# Side-chain replacements in a minibinder against an iron-molybdenum cofactor biosynthesis domain

The binder covered a target surface made mostly of loops, where exposed backbone and small hydrophobic patches lay among acidic residues and arginines. The target was a bacterial dinitrogenase iron-molybdenum cofactor biosynthesis domain-containing protein.

Target sequence: MKILLTLRDNDIAPRFDLTSEVLIVDSDHGNVVGNPRNILLPGPSGDELCSLIIKEEISLVVCGGIEEAHFQYLGWKKITVVDRVIGLAADALRLVLAGRLKTGAVLRGSQVDDML

Starting binder, 93 residues: SLLKLLRGTFRVNENMAADIIISEGPELLKKMGAKKALPEVASLFQKFQENDGDKKKAHKYIRKIIKAFEKSGVAEKFPKAAELINDLKELLQ

Co-folded model of the target and the binder:
């Protein structure tokens, strides 16, 4: 499965539509396959990010706040969205690979280890 | 206002709305040239983001952020800063 995480520096981007960088990770049974890819977006656009998600054949998106229209569009395309995530992208990645990341998660570093 | 946009068109809960609004504060201060207030406000935003989901701690830092914005005087000069302060005050309700 291909996972996309929206980034702002080391955190999950607070707004999906203002995201300028994404991390794409291939996963097989919770294990990373190959090398994760960082992609810089030319400018923040929820529509362009949705287009990238389709083009890259993403099956799961991890993000912060997302507009209802984009959430519904991705859902219509059979793409799972784990939204309203607050915290470090590295923590979100560990949890999503373990199948333990939930919508609305507020991630604290030391508490993340307990959640795993 | 940003809060009304978020509640109307975004999938947000209270934590996500607060995080979004607060994350825009440092950039807004930078654009308005309020550099003397920026270090204090940025520190308070970071402490808010590090809270453990405790509503009282979150509200404490939001109140401190509001006070720092008001102390800086930017709200009297810049309508967007006044709008941000009002959104932060609404989050406390």
């Amino acid at each position: 499965m291909k996972i996309l995480l929206t980034l702002r520096d080391n955190d999950i981007a607070p707004r999906f539509d203002l995201t300028s960088e994404v991390l794409i990770v291939d996963s097989d049974h919770g294990n990373v396959v190959g090398n994760p890819r960082n992609i810089l977006l030319p400018g923040p656009s929820g529509d362009e990010l949705c287009s990238l998600i389709i083009k890259e054949e993403i099956s799961l998106v991890v993000c912060g706040g997302i507009e209802e229209a984009h959430f519904q569009y991705l859902g219509w395309k059979k793409i799972t969205v784990v939204d309203r995530v607050i915290g470090l992208a590295a923590d979100a990645l560990r949890l999503v690979l373990a199948g333990r990341l939930k919508t609305g998660a507020v991630l604290r570093g030391s508490q993340v280890d307990d959640m795993l | 206002s940003l809060l009304k946009l978020l509640r109307g068109t975004f999938r947000v809960n209270e934590n996500m709305a607060a995080d979004i609004i607060i994350s825009e504060g440092p950039e807004l201060l930078k654009k308005m040239g309020a550099k003397k207030a920026l270090p204090e406000v940025a520190s308070l935003f970071q402490k808010f983001q590090e809270n453990d989901g405790d509503k009282k701690k979150a509200h404490k830092y939001i109140r401190k952020i509001i006070k720092a914005f008001e102390k800086s005087g930017v709200a009297e000069k810049f309508p967007k800063a006044a709008e941000l302060i009002n959104d932060l005050k609404e989050l406390l309700q």

All structures and effects on binding were computed, and none was measured. Each variant was made from, and compared with, the best design so far, called the reference. The starting binder was the first reference.

## Ile20Gln and Glu24Asp

Ile20Gln with Glu24Asp greatly reduced predicted binding. In the reference, both residues sat on binder helix 2, where Ile20 rested against target Pro14 and Arg15 and Glu24 formed a salt bridge with that arginine. The variant could not be placed reliably. A more polar residue at 20 and a shorter acid at 24 may have loosened this patch.

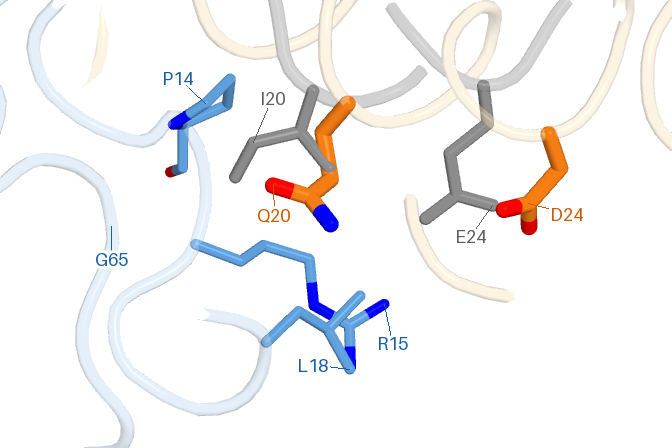
Ile20Gln and Glu24Asp laid onto the reference pose, with old side chains gray, new ones orange and target Pro14, Arg15, Leu18 and Gly65 blue. Only one of the repeated predictions is pictured each time, with dashes for its possible hydrogen bonds; the text goes by what most predictions agree on, which may be fewer bonds.

## Phe10Tyr and Glu24Asp

Pairing Phe10Tyr with Glu24Asp left predicted binding essentially unchanged. Phe10, in the loop after binder helix 1, had lain against target Asp17 and Gly65 to Glu67. Tyrosine added hydrogen bonds to target Arg15, Asp17 and Glu67, while the shortened acid lost its salt bridge. The effects may have cancelled, or both may have been small.

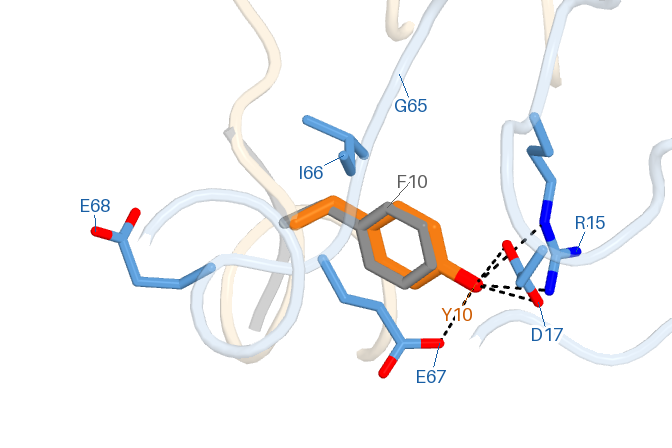
Phe10Tyr beside target Arg15, Asp17 and Gly65 to Glu68.

## Arg11Leu

The single replacement Arg11Leu underperformed severely in silico. Binder loop residue Arg11 had shared a backbone hydrogen bond with target Ile66, leaned on Phe71 and formed salt bridges with Glu68 and Asp83, despite the target's nearby Arg84. Leucine gave no dependable pose, plausibly because a branched, uncharged side chain cannot pair with either acid.

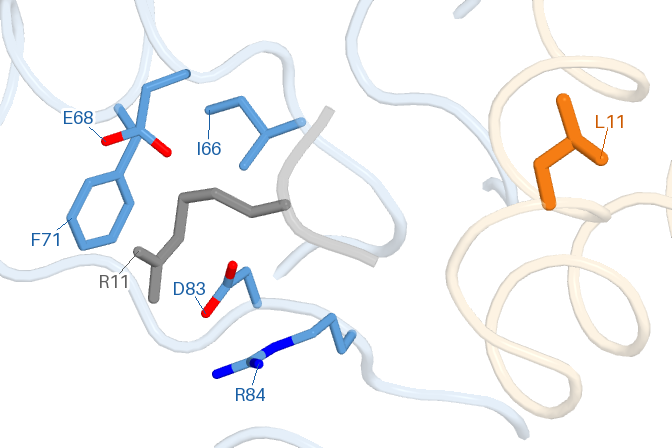
Arg11Leu laid onto the reference pose, near target Ile66, Glu68, Phe71 and Asp83.

## Thr9Phe and Ile20Tyr

Predicted binding fell sharply with Thr9Phe and Ile20Tyr. Thr9, on binder helix 1, had bonded backbone to backbone with target Glu68, and Ile20 had covered target Pro14 and Arg15. Either ring might have crowded the interface, but the modelled complex was too uncertain to tell.

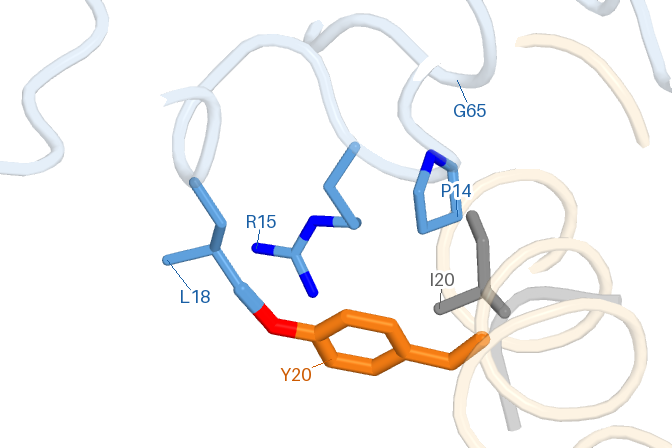
Ile20Tyr with target Pro14, Arg15, Leu18 and Gly65.

## Phe10Tyr and Asp19Tyr

The variant carrying Phe10Tyr and Asp19Tyr outperformed the reference in silico, and both replacements were carried forward. Binder Tyr10 hydrogen-bonded to target Arg15 and Asp17. On helix 2, Asp19 had contacted only target Ile86, whereas Tyr19 also reached Pro14. An aromatic ring probably suited these nonpolar residues better than a carboxylate.

Elsewhere, binder Lys30 and Ala42 engaged target Met115, and binder Leu38 met target Leu116. The backbone of binder Gln49 lost its bond to target Arg108.

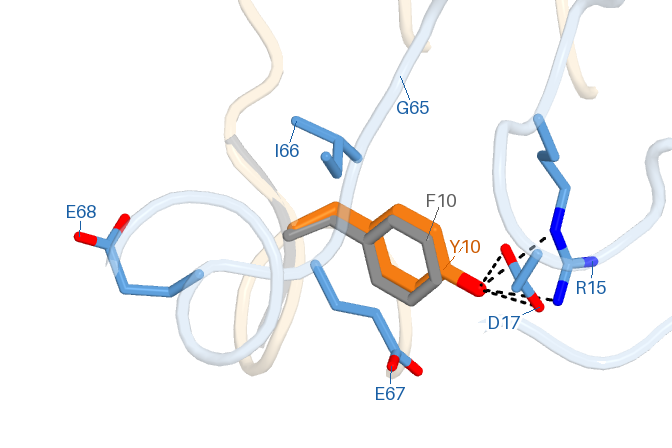
Phe10Tyr among target Arg15, Asp17 and Gly65 to Glu68.

## Arg11Glu and Gln49Asp

Arg11Glu with Gln49Asp caused a large drop in predicted binding. No reliable pose emerged, but reversing the charge at binder position 11 would be expected to turn attraction to target Glu68 and Asp83 into repulsion. Gln49, on binder helix 3, had touched target Ile86, and an acid there may have added to the loss.

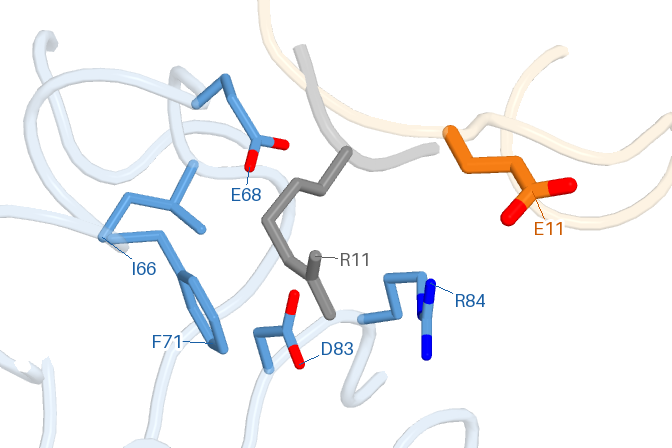
Arg11Glu laid onto the reference pose, near target Glu68, Phe71, Asp83 and Arg84.

## Tyr10Leu and Ile20Tyr

Together, Tyr10Leu and Ile20Tyr underperformed by a wide margin in silico. Leucine still touched target Arg15, Gly65 and Ile66, but made no hydrogen bonds and no longer reached Asp17 or Glu67. Binder Tyr20 bonded to the backbone of target Pro14 and exchanged contact with Arg15 for Ile86. Losses elsewhere included the backbone bond between binder Thr9 and target Glu68. Either replacement could have unsettled the fit.

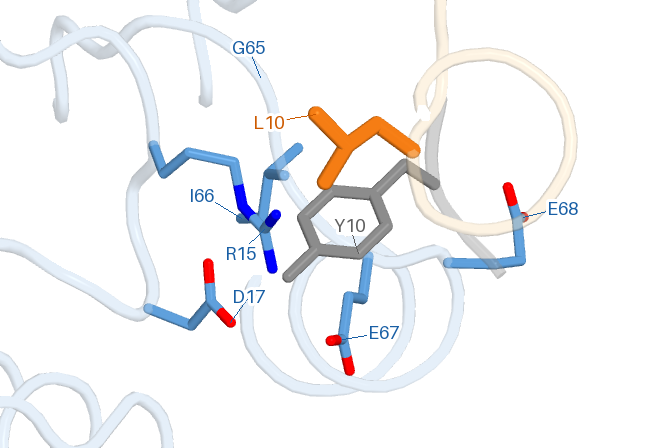
Tyr10Leu beside target Arg15, Asp17 and Gly65 to Glu68.

## Arg11Lys and Pro39Ile

With Arg11Lys and Pro39Ile, predicted binding stayed level. Lysine preserved the backbone bond to target Ile66, the contact with Phe71 and the salt bridge to Asp83, though not the bridge to Glu68. A long, positive side chain therefore seemed adequate here. On binder helix 3, Ile39 met target Leu116 as proline had. Neither replacement was kept.

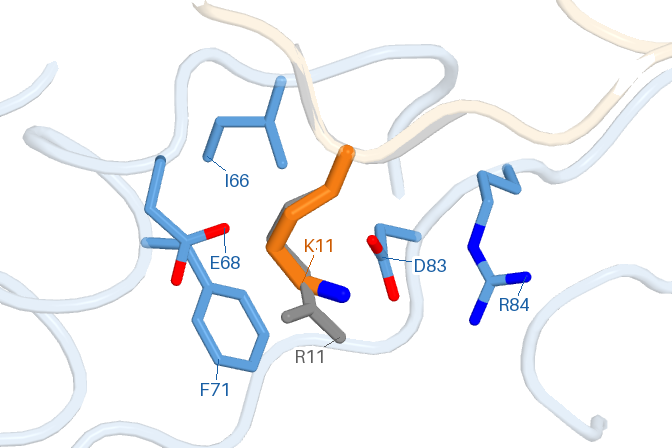
Arg11Lys with target Ile66, Glu68, Phe71 and Asp83.

## Tyr10Lys and Met16Asp

Predicted binding was much reduced by Tyr10Lys with Met16Asp. Met16, on binder helix 2, had nestled among target Pro14, Gly64, Gly65, Arg84 and Ile86. The variant had no trustworthy pose. Burying an acid in that largely nonpolar site could have been costly, as could losing the ring at binder position 10.

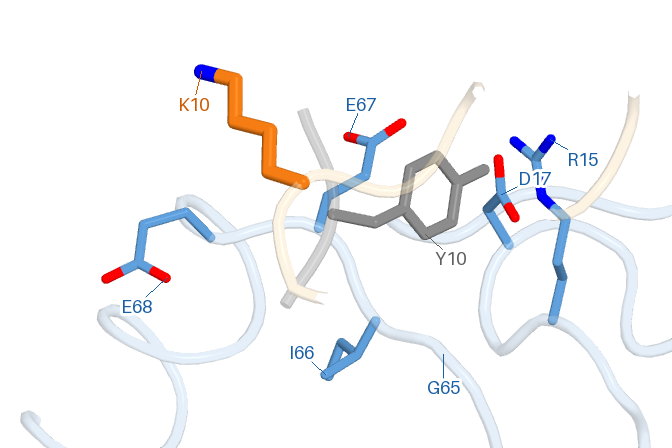
Tyr10Lys near target Arg15, Asp17 and Gly65 to Glu68.

## Ala42Glu and Gln49Glu

Two replacements on binder helix 3, Ala42Glu and Gln49Glu, reduced predicted binding. Ala42 had sat against target Met115, but glutamate found no lasting partner, and binder Lys30, Leu38 and Phe45 lost contacts with target Met115 or Leu116. Binder residue 49 traded its contact with target Ile86 for a backbone bond to Arg108. The added charge may have displaced the helix from this hydrophobic end of the target.

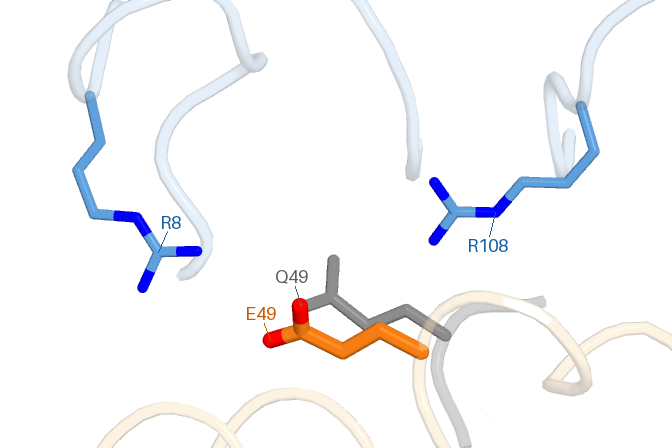
Gln49Glu near target Arg8 and Arg108, with the reference binder laid onto the new pose.

## Pro39Lys

Pro39Lys alone improved predicted binding, and this variant became the reference. Lysine contacted target Leu116 just as proline had, while binder Asn15 gained a contact with target Val106. The local contacts did not explain the gain, although removing a proline may have relaxed helix 3.

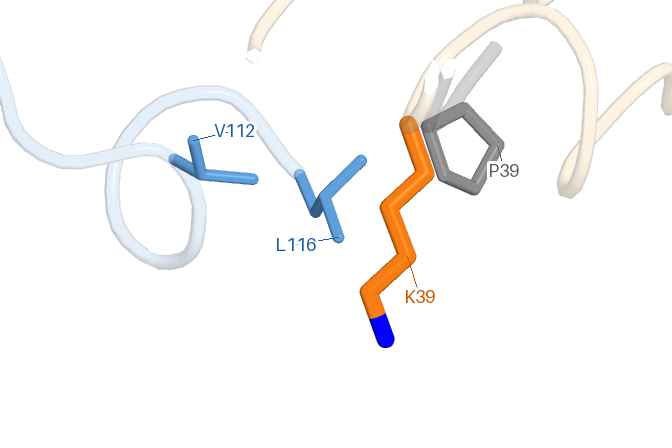
Pro39Lys beside target Val112 and Leu116.

## Thr9Lys and Met16Ala

Thr9Lys with Met16Ala made no appreciable difference to predicted binding. Binder Lys9 lost contact with target Glu67 but kept the bond to Glu68, which involved only backbone atoms. Of methionine's former partners, Ala16 retained just target Arg84, which binder Asn13 now also touched. Methionine's broad packing thus appeared dispensable, at least in this pairing.

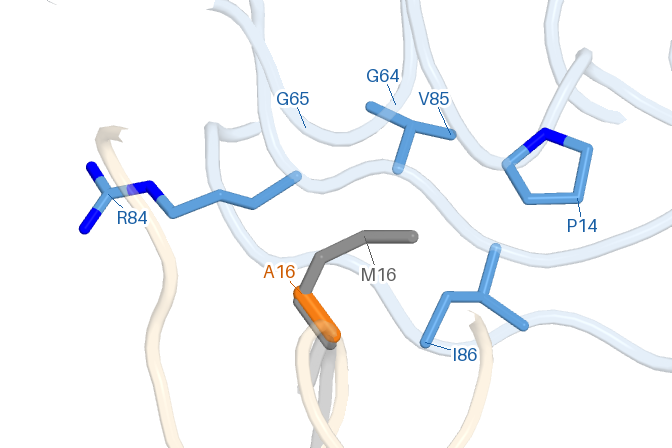
Met16Ala among target Pro14, Gly64, Gly65, Arg84 and Ile86.

## Tyr10Trp and Tyr19Trp

The variant with Tyr10Trp and Tyr19Trp underperformed in silico. Both tryptophans covered the same target residues as the tyrosines, but the hydrogen bonds to target Arg15 and Asp17 disappeared, as did the contact of binder Thr9 with target Glu67. The larger rings may have fitted less well at one or both sites.

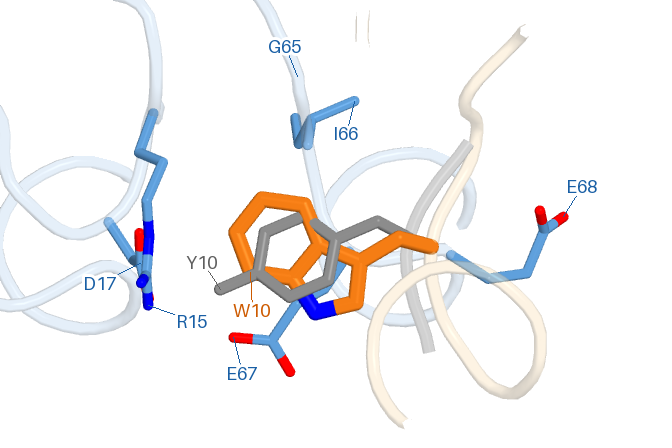
Tyr10Trp with target Arg15, Asp17 and Gly65 to Glu68.

## Tyr10Phe

Predicted binding was about the same after Tyr10Phe, so the reference kept tyrosine. Phenylalanine covered the same surface without the hydrogen bonds to target Arg15 and Asp17, suggesting that the ring mattered more than its hydroxyl. By inference, Asp19Tyr had supplied most of the earlier joint gain, and lost hydrogen bonds alone did not explain the tryptophan result.

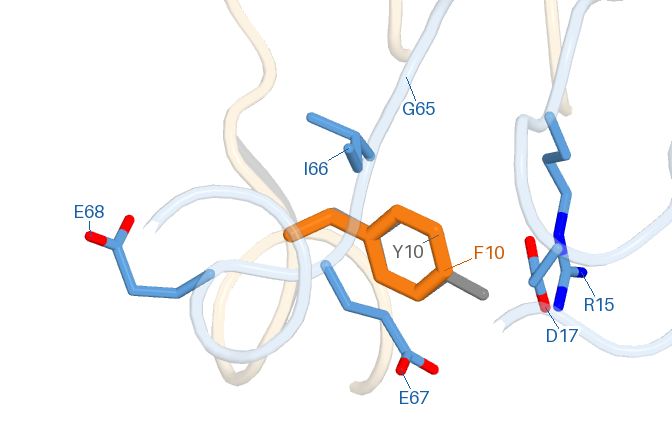
Tyr10Phe beside target Arg15, Asp17 and Gly65 to Glu68.

## Ala42Val

Ala42Val matched the reference in silico and was not retained. Valine kept the helix 3 contact with target Met115 and extended to Val112, while binder Asn13 met target Arg84. The site apparently had room for a slightly larger nonpolar side chain without benefiting from it.

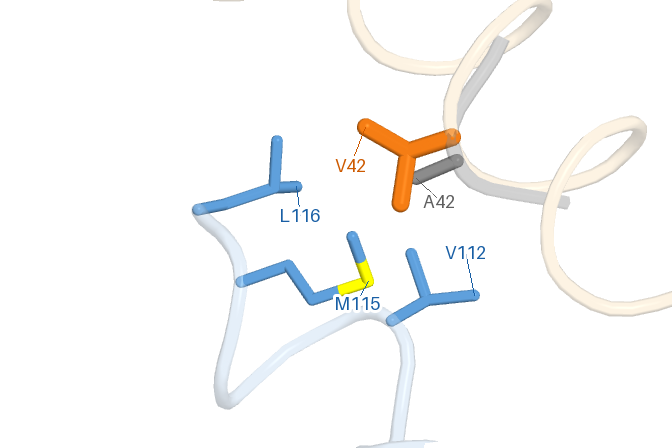
Ala42Val near target Val112, Met115 and Leu116.

## Arg11Ser and Lys39Tyr

Combining Arg11Ser and Lys39Tyr strongly reduced predicted binding. Serine only grazed target Ile66, Asp83 and Arg84, with neither the salt bridges nor the backbone bond of arginine. Binder Tyr39 held no stable contact. The binder shifted, losing contacts with target Val106, Met115 and Leu116. This fitted a need for length and positive charge at position 11, though Tyr39 may have contributed.

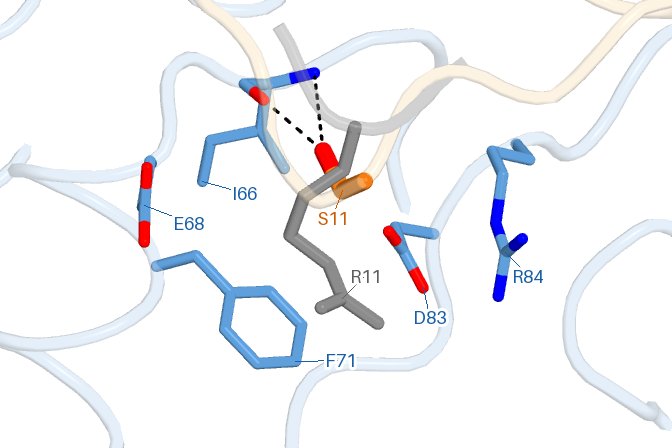
Arg11Ser with target Ile66, Glu68, Phe71, Asp83 and Arg84.

## Tyr10Gln and Val12Trp

The binder loop replacements Tyr10Gln and Val12Trp underperformed heavily in silico. Glutamine merely brushed target Glu68. Val12 had scarcely reached target Arg84, whereas Trp12 lay on target Arg15 and Gly65, former partners of the tyrosine. Both backbone bonds to target Ile66 and Glu68 were lost. Binder Arg11 also gave up its bridge to Glu68, gaining a backbone bond to target Arg84. The loop had apparently slipped out of register.

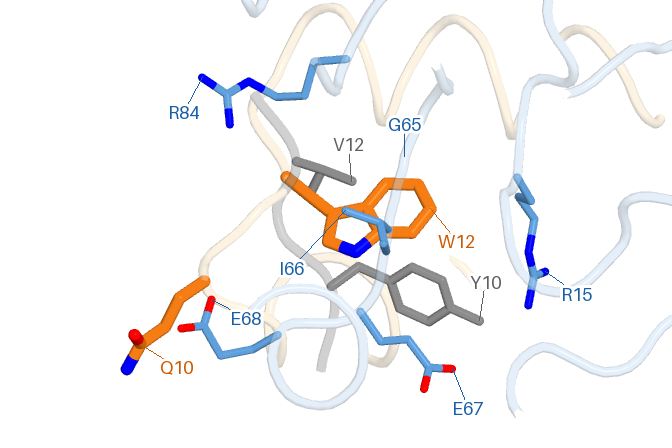
Tyr10Gln and Val12Trp near target Arg15, Gly65 to Glu68 and Arg84, with the reference binder laid onto the new pose.

## Ser43Lys and Phe45Ile

Ser43Lys with Phe45Ile improved predicted binding, and both were kept. On binder helix 3, residue 43 only skimmed target Val112 before and after, and Ile45 made less contact with target Met115 than phenylalanine had. The new contacts lay elsewhere: binder Tyr19 hydrogen-bonded to target Arg8, binder Gln46 bonded to the backbone of target Ser110, and binder Gln49 met target Val106. The helix may have settled differently, but neither replacement could be credited alone.

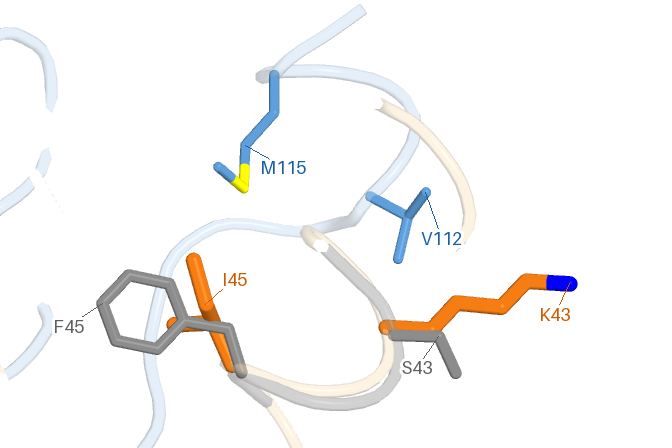
Phe45Ile and Ser43Lys beside target Val112 and Met115.

## The best design

The best design carried Phe10Tyr, Asp19Tyr, Pro39Lys, Ser43Lys and Phe45Ile. It far outperformed the starting binder in silico, and its interface was predicted with confidence.

Final sequence: SLLKLLRGTYRVNENMAAYIIISEGPELLKKMGAKKALKEVAKLIQKFQENDGDKKKAHKYIRKIIKAFEKSGVAEKFPKAAELINDLKELLQ

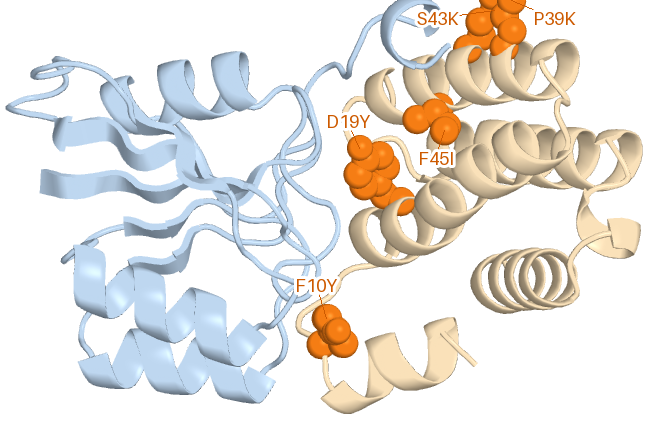
The final complex, with the target pale blue, the binder pale orange and the side chains that differ from the start as orange spheres.

## What the predictions favored

The predictions favored a binder whose residues 9 to 11 paired backbone to backbone with target Ile66 and Glu68. Position 11 called for arginine or lysine, reaching target Asp83 and lying against Phe71. Position 10 did best with phenylalanine or tyrosine, between target Asp17 and Gly65 to Glu67.

On helix 2, the preferred residues were tyrosine at 19, over target Pro14 and Ile86, and isoleucine at 20, against target Pro14 and Arg15. Position 16 accepted methionine or, in one pairing, alanine. Helix 3, facing target Val112, Met115 and Leu116, did best with lysine in place of proline at 39, a small nonpolar residue at 42, and Lys43 together with Ile45.

The clearest residue to avoid was leucine at 11. Other warnings came from paired replacements and were less certain: serine or glutamate at 11, nonaromatic residues at 10, tryptophan at 10, 12 or 19, glutamine or tyrosine at 20, and acids at 16, 42 or 49.